# Mutating a nanobody against a bacterial D15 domain protein

The target is a bacterial surface antigen (D15) domain-containing protein from Chitinophagaceae.

Target sequence: MMQPDGIAQSKTGIENYNMLSAGEAYVWMPVVHHKGRKGFYTEMRYNYEAAKTASVYAGKSFSRDAALSYDITPMAGLVLGEYTGGSAAVNMELEYKKVFFSSQTQYTLNKNDRAENFFFNWSELGYQPLKWFYAGASTQLTKLYRGKPVAEYGLMLGLVFSKITIPVYVFDPLGKNKNYIIGINAEW

Starting nanobody, numbered sequentially along its chain: QVQLVESGGGLVQAGGSLRLSCAASGFTSRIIEMAWYRQAPGKEREWVAAITVINDDTRYADSVKGRFTISRDNAKNTVYLQMNSLKPEDTAVYYCNVAARSGLSPPYFYWGQGTQVTVSA

In silico complex, binder last:
């Protein structure tokens, strides 16, 4: 039973990403997460680390809600499916006035084949001039086993309607192989 | 459907050359890296060479540096491994490996079924 002064908000979120490229196989990537009132954090993913693969993370959120708000969540996880292994990860969110930064980082090890170990970071920086709209940039950085770091750059915008956000991304917007992502995300 | 098909393997005398090809088809995602691995009988699969697609940067295992060259064809999604000065210890099944991304996720890994290279003394 939580104490009355422990009425700090718990949060649950569902993210539903739909990934489209020209001539593409469609990919659906749901993410579900929950932060308890004392900062215990859980996150479940599907199709994130690999196709037909689920992952479960647990960790601790360290946050402050002030003029500069932050939420930093170190976590560890298990990856189960066509990719099997373990992961160490950090989620980070910063907000100052109308500017926000969000980042997801993981280092993931394949139980059976080190050729599939990887480092992955997905970061974004946005400006939200209106309560219903934000825009900005996003990056994805990948380092594969024995590979060089590869960065990809994208533009993003989002529409916000109460507890629902519809983010839209385009990666490699000036290139020949653009990736389009559209999501329907909810948090309460 | 994604498909990786290796070809070009065979039997060759020591000192000879072979050129392996891997044709990648059905990829709609962005390919970020193409690589060759090999596995000799009774051994673990080992990394041989890799090429980064965005800039064609190449890397090689020490055991093959100077003898093998990885390259790719921009138009065909095909990676090649030119193998010169072959030695009996190069005998293995050679596998093509592709890492490709379809959005906000880490890239997915794809493997071919392999092609046999046998180097006789």
């Amino acid at each position: 039973m939580m104490q009355p002064d422990g009425i700090a908000q718990s949060k649950t979120g569902i993210e539903n990403y739909n990934m489209l490229s020209a001539g593409e196989a469609y990919v659906w990537m749901p993410v579900v997460h929950h932060k308890g009132r004392k900062g215990f954090y859980t996150e479940m993913r599907y199709n994130y680390e690999a196709a037909k693969t689920a992952s479960v993370y647990a960790g601790k959120s360290f946050s402050r809600d002030a003029a500069l708000s932050y939420d930093i969540t170190p976590m560890a996880g298990l990856v189960l499916g066509e990719y099997t292994g373990g992961s160490a990860a950090v989620n980070m969110e910063l907000e100052y006035k109308k500017v926000f930064f969000s980042s997801q980082t993981q280092y993931t090890l394949n139980k059976n084949d080190r050729a599939e170990n990887f480092f992955f970071n997905w970061s974004e920086l946005g400006y939200q001039p209106l309560k219903w709209f934000y825009a900005g940039a996003s990056t994805q950085l990948t380092k594969l086993y024995r590979g060089k770091p590869v960065a990809e750059y994208g533009l993003m915008l989002g529409l916000v309607f109460s507890k629902i956000t519809i983010p839209v991304y385009v990666f490699d917007p000036l290139g020949k192989n653009k990736n389009y992502i559209i999501g329907i995300n909810a948090e309460w | 459907q994604v498909q990786l098909v290796e070809s070009g393997g065979g039997l060759v005398q020591a000192g000879g050359s072979l050129r392996l090809s891997c044709a990648a088809s059905g990829f709609t995602s962005r390919i970020i890296e193409m690589a060759w691995y090999r596995q000799a009988p009774g051994k673990e699969r080992e990394w041989v060479a890799a090429i980064t697609v965005i800039n064609d940067d190449t890397r090689y295992a020490d055991s093959v540096k100077g003898r093998f060259t990885i390259s790719r064809d921009n138009a065909k999604n095909t990676v090649y491994l030119q193998m010169n000065s072959l030695k009996p210890e190069d005998t293995a099944v050679y596998y093509c490996n592709v890492a490709a991304r379809s959005g906000l996720s880490p890239p997915y890994f794809y493997w071919g079924q392999g092609t046999q290279v046998t180097v006789s003394a």

All structures and changes in binding described here come from computation, not measurement.

## Trial 1: arginine 30 to glutamate and alanine 99 to tyrosine

The starting nanobody is the first parent. Its CDR1 residue Arg30 forms salt bridges with target Glu152 and Asp172 and hydrogen-bonds to the Asn177 backbone, while Ala99 in CDR3 grazes target Leu144. The two mutations are predicted to diminish binding sharply. No reliable pose emerges. Glutamate may be repelled by the acidic patch, but the bulky tyrosine could also be responsible.

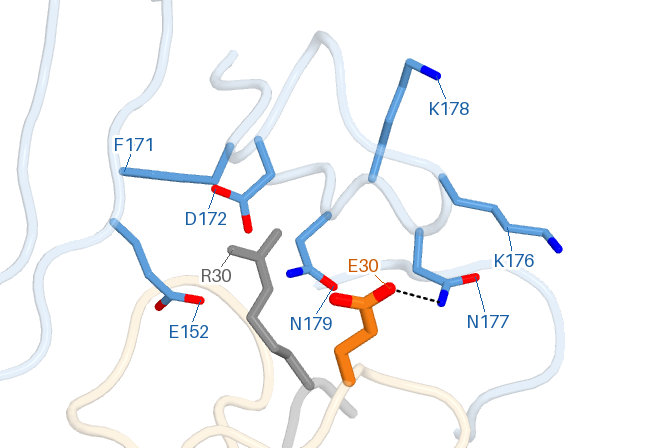
Arginine 30 to glutamate near target Glu152, Asp172 and Asn177, with the old side chain gray, the new one orange and target residues blue. In every panel, a dashed line is a polar contact in that particular model; the text counts only contacts that most of the models share.

## Trial 2: leucine 104 to glutamine and tyrosine 108 to phenylalanine

In CDR3, Leu104 nestles among target Tyr17, Trp122, Tyr169, Phe171 and Ile181, its backbone hydrogen-bonded to Gln140. Tyr108 lies along target Glu49, Ala50 and Ala51 and hydrogen-bonds to the Asn47 backbone. This pair is predicted to diminish binding greatly. Gln104 loses the aromatic contacts, and Phe108, lacking a hydroxyl, loses the hydrogen bond. Either loss could matter.

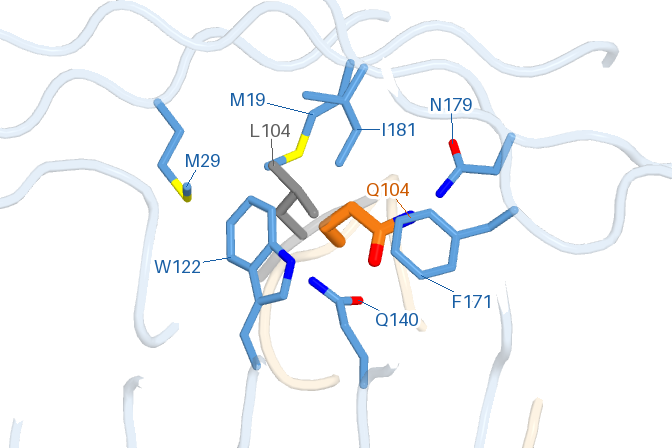
Leucine 104 to glutamine, with target Met19, Trp122, Gln140 and Ile181.

## Trial 3: leucine 104 to lysine

This time Leu104, in its largely aromatic pocket, changes alone. The mutation is predicted to diminish binding severely. Lys104 touches target Tyr17 and Trp122 and hydrogen-bonds to Tyr17, but loses Tyr169, Phe171, Ile181 and the bond to Gln140. In this pose its charge has no salt bridge, which probably makes burial costly.

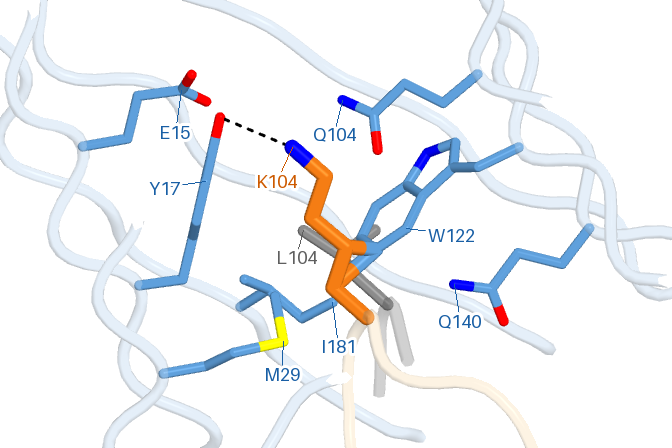
Leucine 104 to lysine, with target Tyr17, Trp122 and Gln140.

## Trial 4: tyrosine 108 to glutamine

Tyr108 provides both a ring against target residues 49 to 51 and a bond to Asn47. Replacing it is predicted to diminish binding. Gln108 touches only target Ala51, suggesting that a flexible amide cannot match tyrosine's surface and reach.

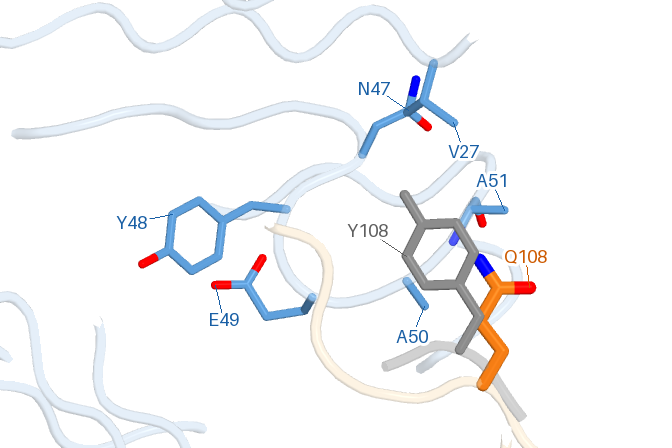
Tyrosine 108 to glutamine beside target residues Asn47 through Ala51.

## Trial 5: arginine 30 to tyrosine and threonine 52 to glycine

Arg30 pairs with the target's acidic patch, and Thr52 in CDR2 brushes target Lys148 and Val150. Together the mutations are predicted to diminish binding. Tyr30 rests against target Asn179 without salt bridges, Gly52 makes no lasting contact, and nanobody Thr28 loses target Gly23 and Glu24. The missing charge is a plausible cause, though it is not isolated.

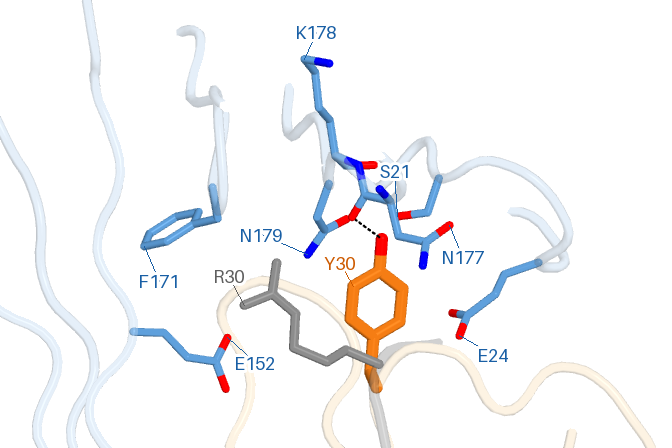
Arginine 30 to tyrosine, with target Glu152, Asn177 and Asn179.

## Trial 6: leucine 104 to tyrosine and phenylalanine 109 to tryptophan

Leu104 occupies the aromatic pocket, while Phe109 in CDR3 leans on target Glu116 and Leu144. Enlarging both is predicted to diminish binding substantially. Trp109 adds target Tyr83 and Phe118. Tyr104 adds Met29 but loses Tyr169, Phe171 and Ile181, so the larger rings may simply fit less well.

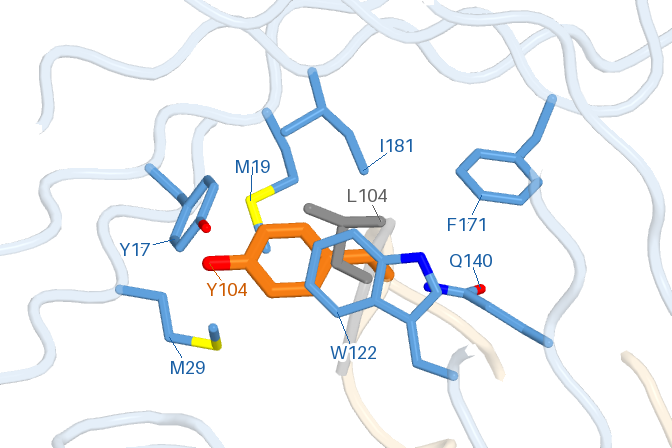
Leucine 104 to tyrosine, with target Tyr17, Met29 and Trp122.

## Trial 7: proline 106 to serine

Pro106 in CDR3 sits against target Tyr48, Phe118 and Phe120. Serine here is predicted to diminish binding by a wide margin. The pose shifts, and Ser106 gains target Tyr83 and a backbone bond with Glu49 but leaves Tyr48 and Phe120. Proline probably both stiffens the loop and suits these aromatic faces.

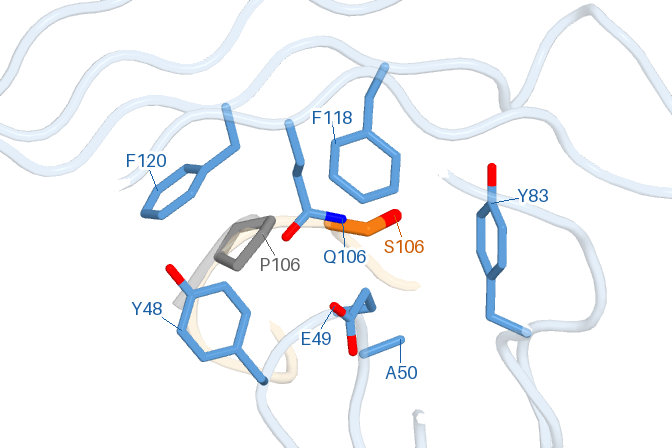
Proline 106 to serine, with target Tyr48, Glu49, Phe118 and Phe120.

## Trial 8: tyrosine 108 to leucine and phenylalanine 109 to leucine

These neighboring rings cover target residues 49 to 51 and target Glu116 and Leu144, respectively. The double mutation is predicted to diminish binding drastically. The nanobody has no dependable pose, so contacts offer no explanation, but leucine may be a poor substitute for a flat ring at either position.

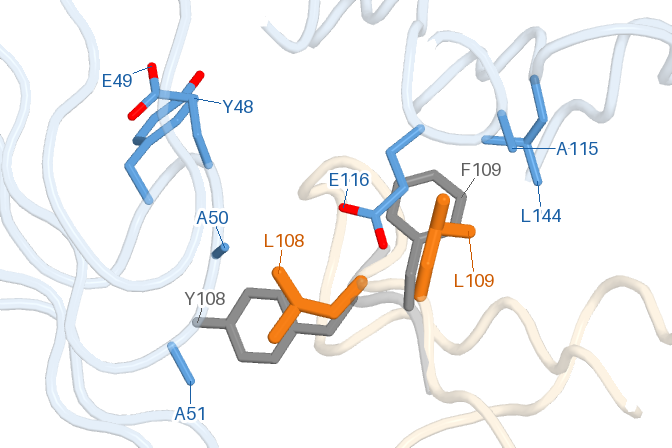
Tyrosine 108 and phenylalanine 109 to leucine, overlaid on the parent's pose near target Ala50, Glu116 and Leu144.

## Trial 9: isoleucine 54 to arginine

Ile54 in CDR2 has no consistent contact with the target. Arginine here is predicted to boost binding, and this variant becomes the parent. Arg54 hydrogen-bonds to the backbone of target Ala151, so its length and polar tip appear to put an idle position to use. Nanobody Arg30 also trades its bonds to target Asp172 and Asn177 for one to Asn179.

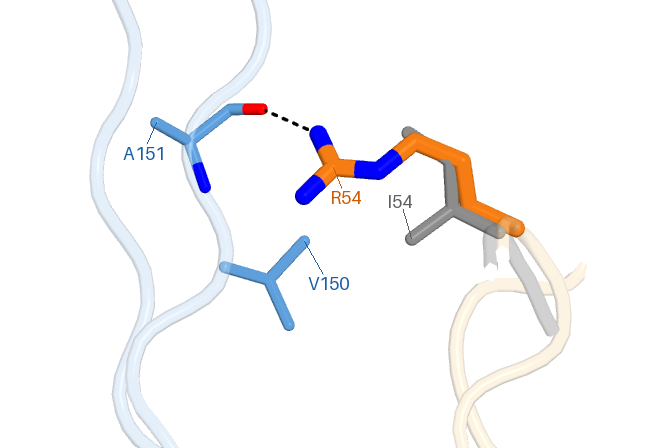
Isoleucine 54 to arginine beside target Val150 and Ala151.

## Trial 10: isoleucine 32 to proline

Ile32 in CDR1 only skims target Glu152. Proline is predicted to diminish binding steeply. Pro32 contacts target Val150, but hydrogen bonds from nanobody Arg30, Arg54 and Gly103 disappear. Its constrained backbone may distort CDR1 and unsettle the adjacent loops.

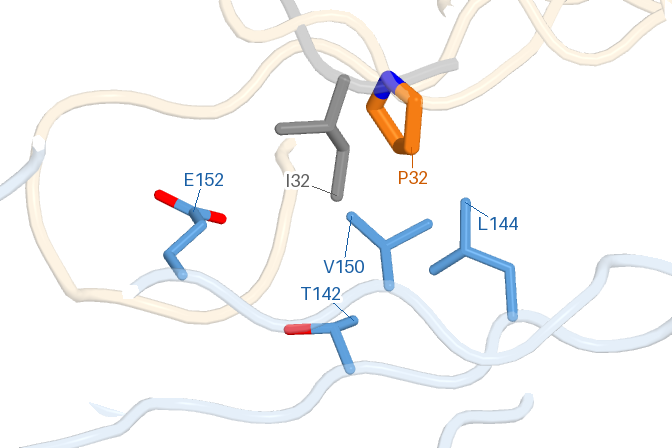
Isoleucine 32 to proline, with target Val150 and Glu152.

## Trial 11: glycine 103 to arginine

Gly103 in CDR3 hydrogen-bonds through its backbone to target Gln140. The mutation is predicted to diminish binding heavily. No convincing pose is found. There may be no room for a large side chain, or the loop may need glycine's backbone freedom.

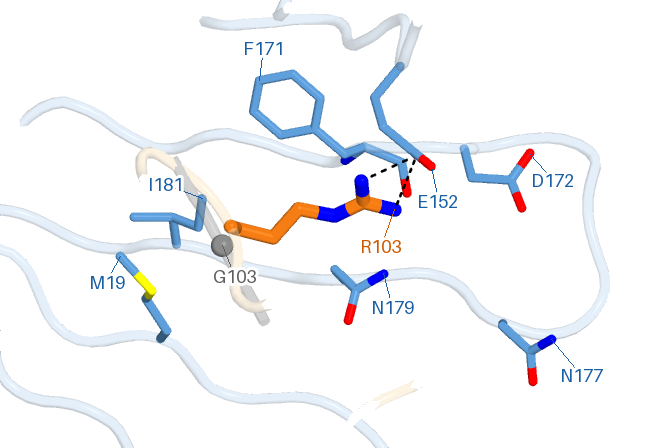
Glycine 103 to arginine, with target Met19, Glu152 and Phe171.

## Trial 12: arginine 30 to glycine and leucine 104 to glycine

In this parent, Arg30 bonds with target Glu152 and Asn179, and Leu104 still fills the aromatic pocket. Removing both side chains is predicted to diminish binding. Gly30 merely grazes target Glu24, and Gly104 grazes Met19 and Gln140. New hydrogen bonds from nanobody Thr28 to target Ala22 and Glu24 may partly offset the losses.

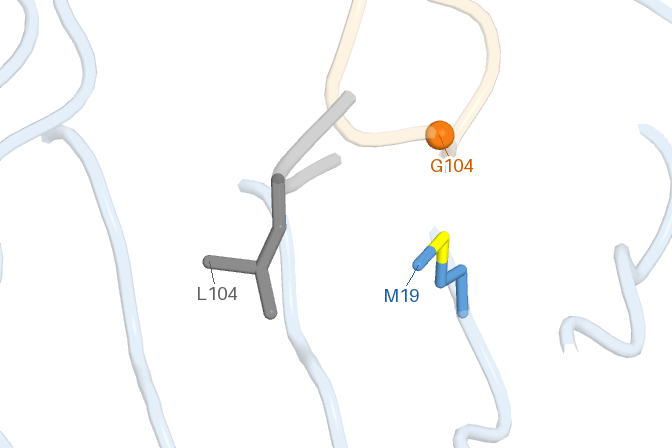
Leucine 104 to glycine near target Met19, with the parent overlaid on the new pose.

## Trial 13: tyrosine 108 to asparagine

Tyr108 still spans target Asn47 and residues 49 to 51. Asparagine is predicted to diminish binding considerably. Asn108 touches target Ala50 and Ala51 and bonds to the Ala51 backbone, but loses Asn47 and Glu49. Like glutamine, it seems too small to replace tyrosine.

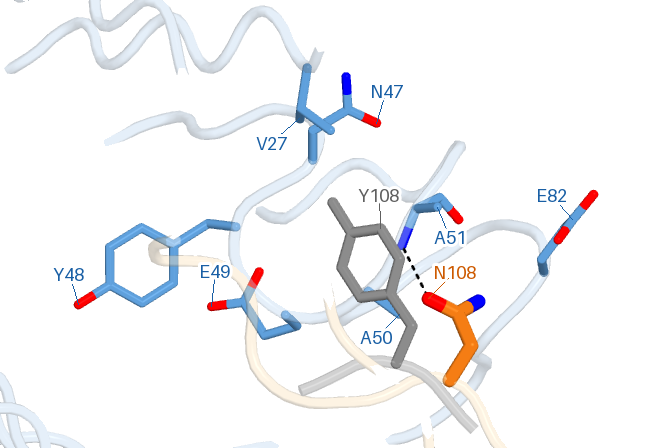
Tyrosine 108 to asparagine, with target Asn47, Glu49, Ala50 and Ala51.

## Trial 14: isoleucine 32 to leucine

Ile32, in marginal contact with target Glu152, is exchanged for its isomer. This is predicted to diminish binding. Leu32 makes the same faint contact, while nanobody Arg30 loses its bond to target Asn179 and Ser102 gains one to Glu24. The contacts do not clearly explain the result.

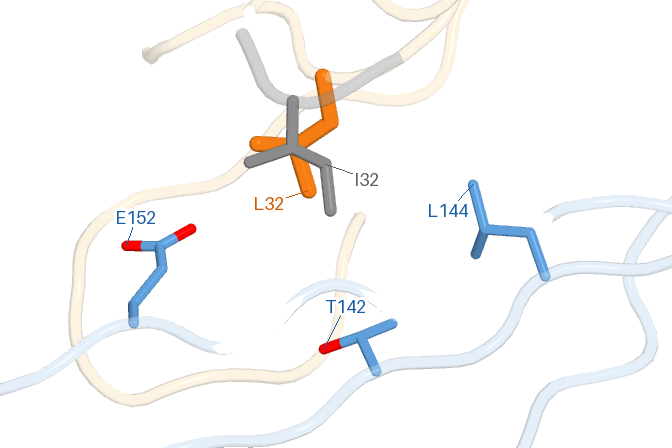
Isoleucine 32 to leucine, with target Thr142, Leu144 and Glu152.

## Trial 15: serine 29 to glycine and proline 106 to isoleucine

The backbone of Ser29 in CDR1 bonds to target Glu24, and Pro106 meets target Tyr48, Phe118 and Phe120. The combination is predicted to diminish binding strongly. Ile106 keeps those aromatic contacts, but Gly29 loses its bond, as do nanobody Arg30 and Arg54 with target Asn179 and Ala151. Either mutation could loosen its loop.

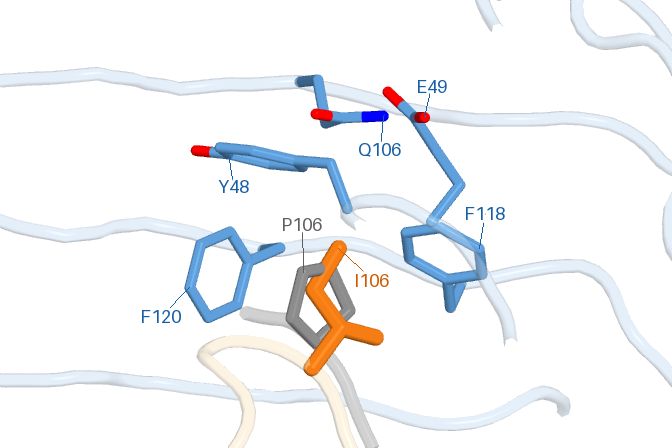
Proline 106 to isoleucine, with target Tyr48, Phe118 and Phe120.

## Trial 16: serine 102 to tyrosine and leucine 104 to lysine

Ser102 in CDR3 lightly touches target Met19, Glu24, Val27 and Asn179, while Leu104 holds the aromatic pocket. The pair is predicted to boost binding, and both mutations join Arg54 in the new parent. Tyr102 lies against target Val27 and makes a backbone-to-backbone hydrogen bond with Met19. Lys104 touches Tyr17 and Trp122 as in trial 3, but now forms a salt bridge with target Glu124.

Tyr102 may position the loop so that the lysine finds this charge partner. However, tyrosine is not tested alone, and Arg54 was also absent in trial 3, so the credit cannot be divided.

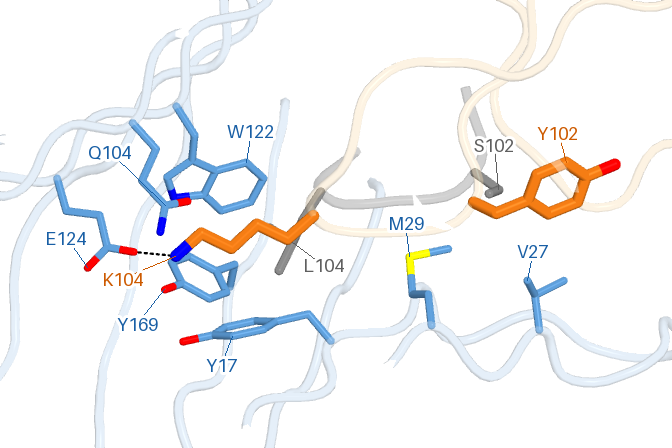
Serine 102 to tyrosine and leucine 104 to lysine, with target Tyr17, Val27, Trp122 and Glu124.

## Trial 17: arginine 54 to serine and serine 105 to isoleucine

Arg54 now only brushes target Val150 and Ala151, and Ser105 in CDR3 sits against target Met29 and Tyr48. These mutations are predicted to diminish binding markedly. Ser54 has no stable contact, and although Ile105 adds target Met19, nanobody Ile32 and Tyr108 lose target Val150 and Glu49, respectively. Lost reach at 54 or crowding at 105 could be the cause.

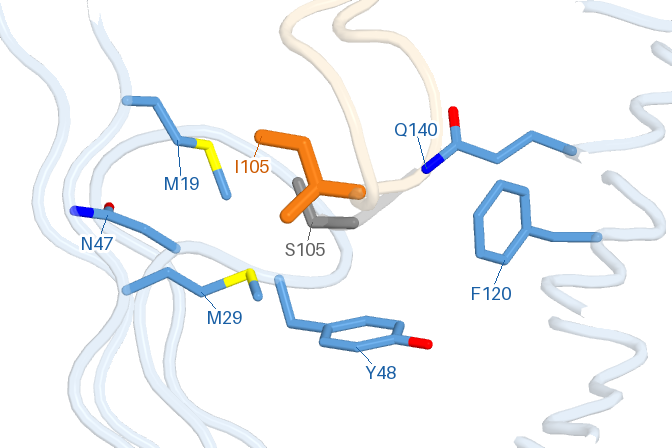
Serine 105 to isoleucine, with target Met19, Met29 and Tyr48.

## Trial 18: glutamate 33 to valine

Glu33 in CDR1 rests against target Leu144. Valine is predicted to diminish binding greatly. Val33 keeps that contact, nanobody Ile32 loses target Val150, and Lys104 gains Tyr169. These changes do not account for so large an effect, though glutamate's charge may suit the nearby basic residues.

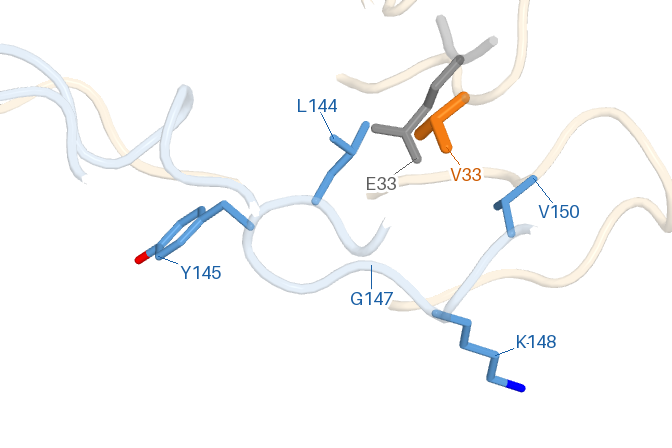
Glutamate 33 to valine, with target Leu144, Lys148 and Val150.

## The resulting design and the target's preferences

The best design comes from trial 16 and carries isoleucine 54 to arginine, serine 102 to tyrosine and leucine 104 to lysine. Together they are predicted to boost binding greatly over the start, with a confidently modelled interface.

Final sequence: QVQLVESGGGLVQAGGSLRLSCAASGFTSRIIEMAWYRQAPGKEREWVAAITVRNDDTRYADSVKGRFTISRDNAKNTVYLQMNSLKPEDTAVYYCNVAARYGKSPPYFYWGQGTQVTVSA

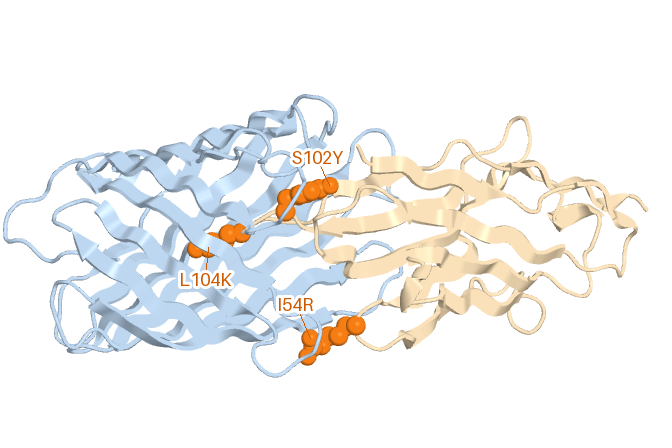
The final complex, with the target pale blue, the nanobody pale orange and the mutated side chains as orange spheres.

The predictions favor an interface centered on CDR3. They support glycine at nanobody position 103, proline at 106 against target Tyr48, Phe118 and Phe120, and tyrosine at 108 along the loop from Asn47 to Ala51. The pocket by target Tyr17 and Trp122 suits leucine at 104, or lysine when accompanied by Tyr102 and paired with target Glu124. Nanobody Ser105 and Phe109 are reasonable to keep, although neither is mutated alone.

Around this core, the models favor nanobody Arg30 facing target Glu152, Arg54 near Ala151, and the original Ile32 and Glu33. Other nanobody contacts are never tested: Arg101 with target Gln140, Thr142 and Glu152, Asp57 with Lys148, Arg45 with Asp113, and Trp111 with Glu116.

The predictions argue against bulk at 103, an unpaired charge at 104, giving up the rings at 106 and 108, and proline at 32. A new local contact often accompanies losses elsewhere, so each mutation is best judged across the whole interface and in its own parent.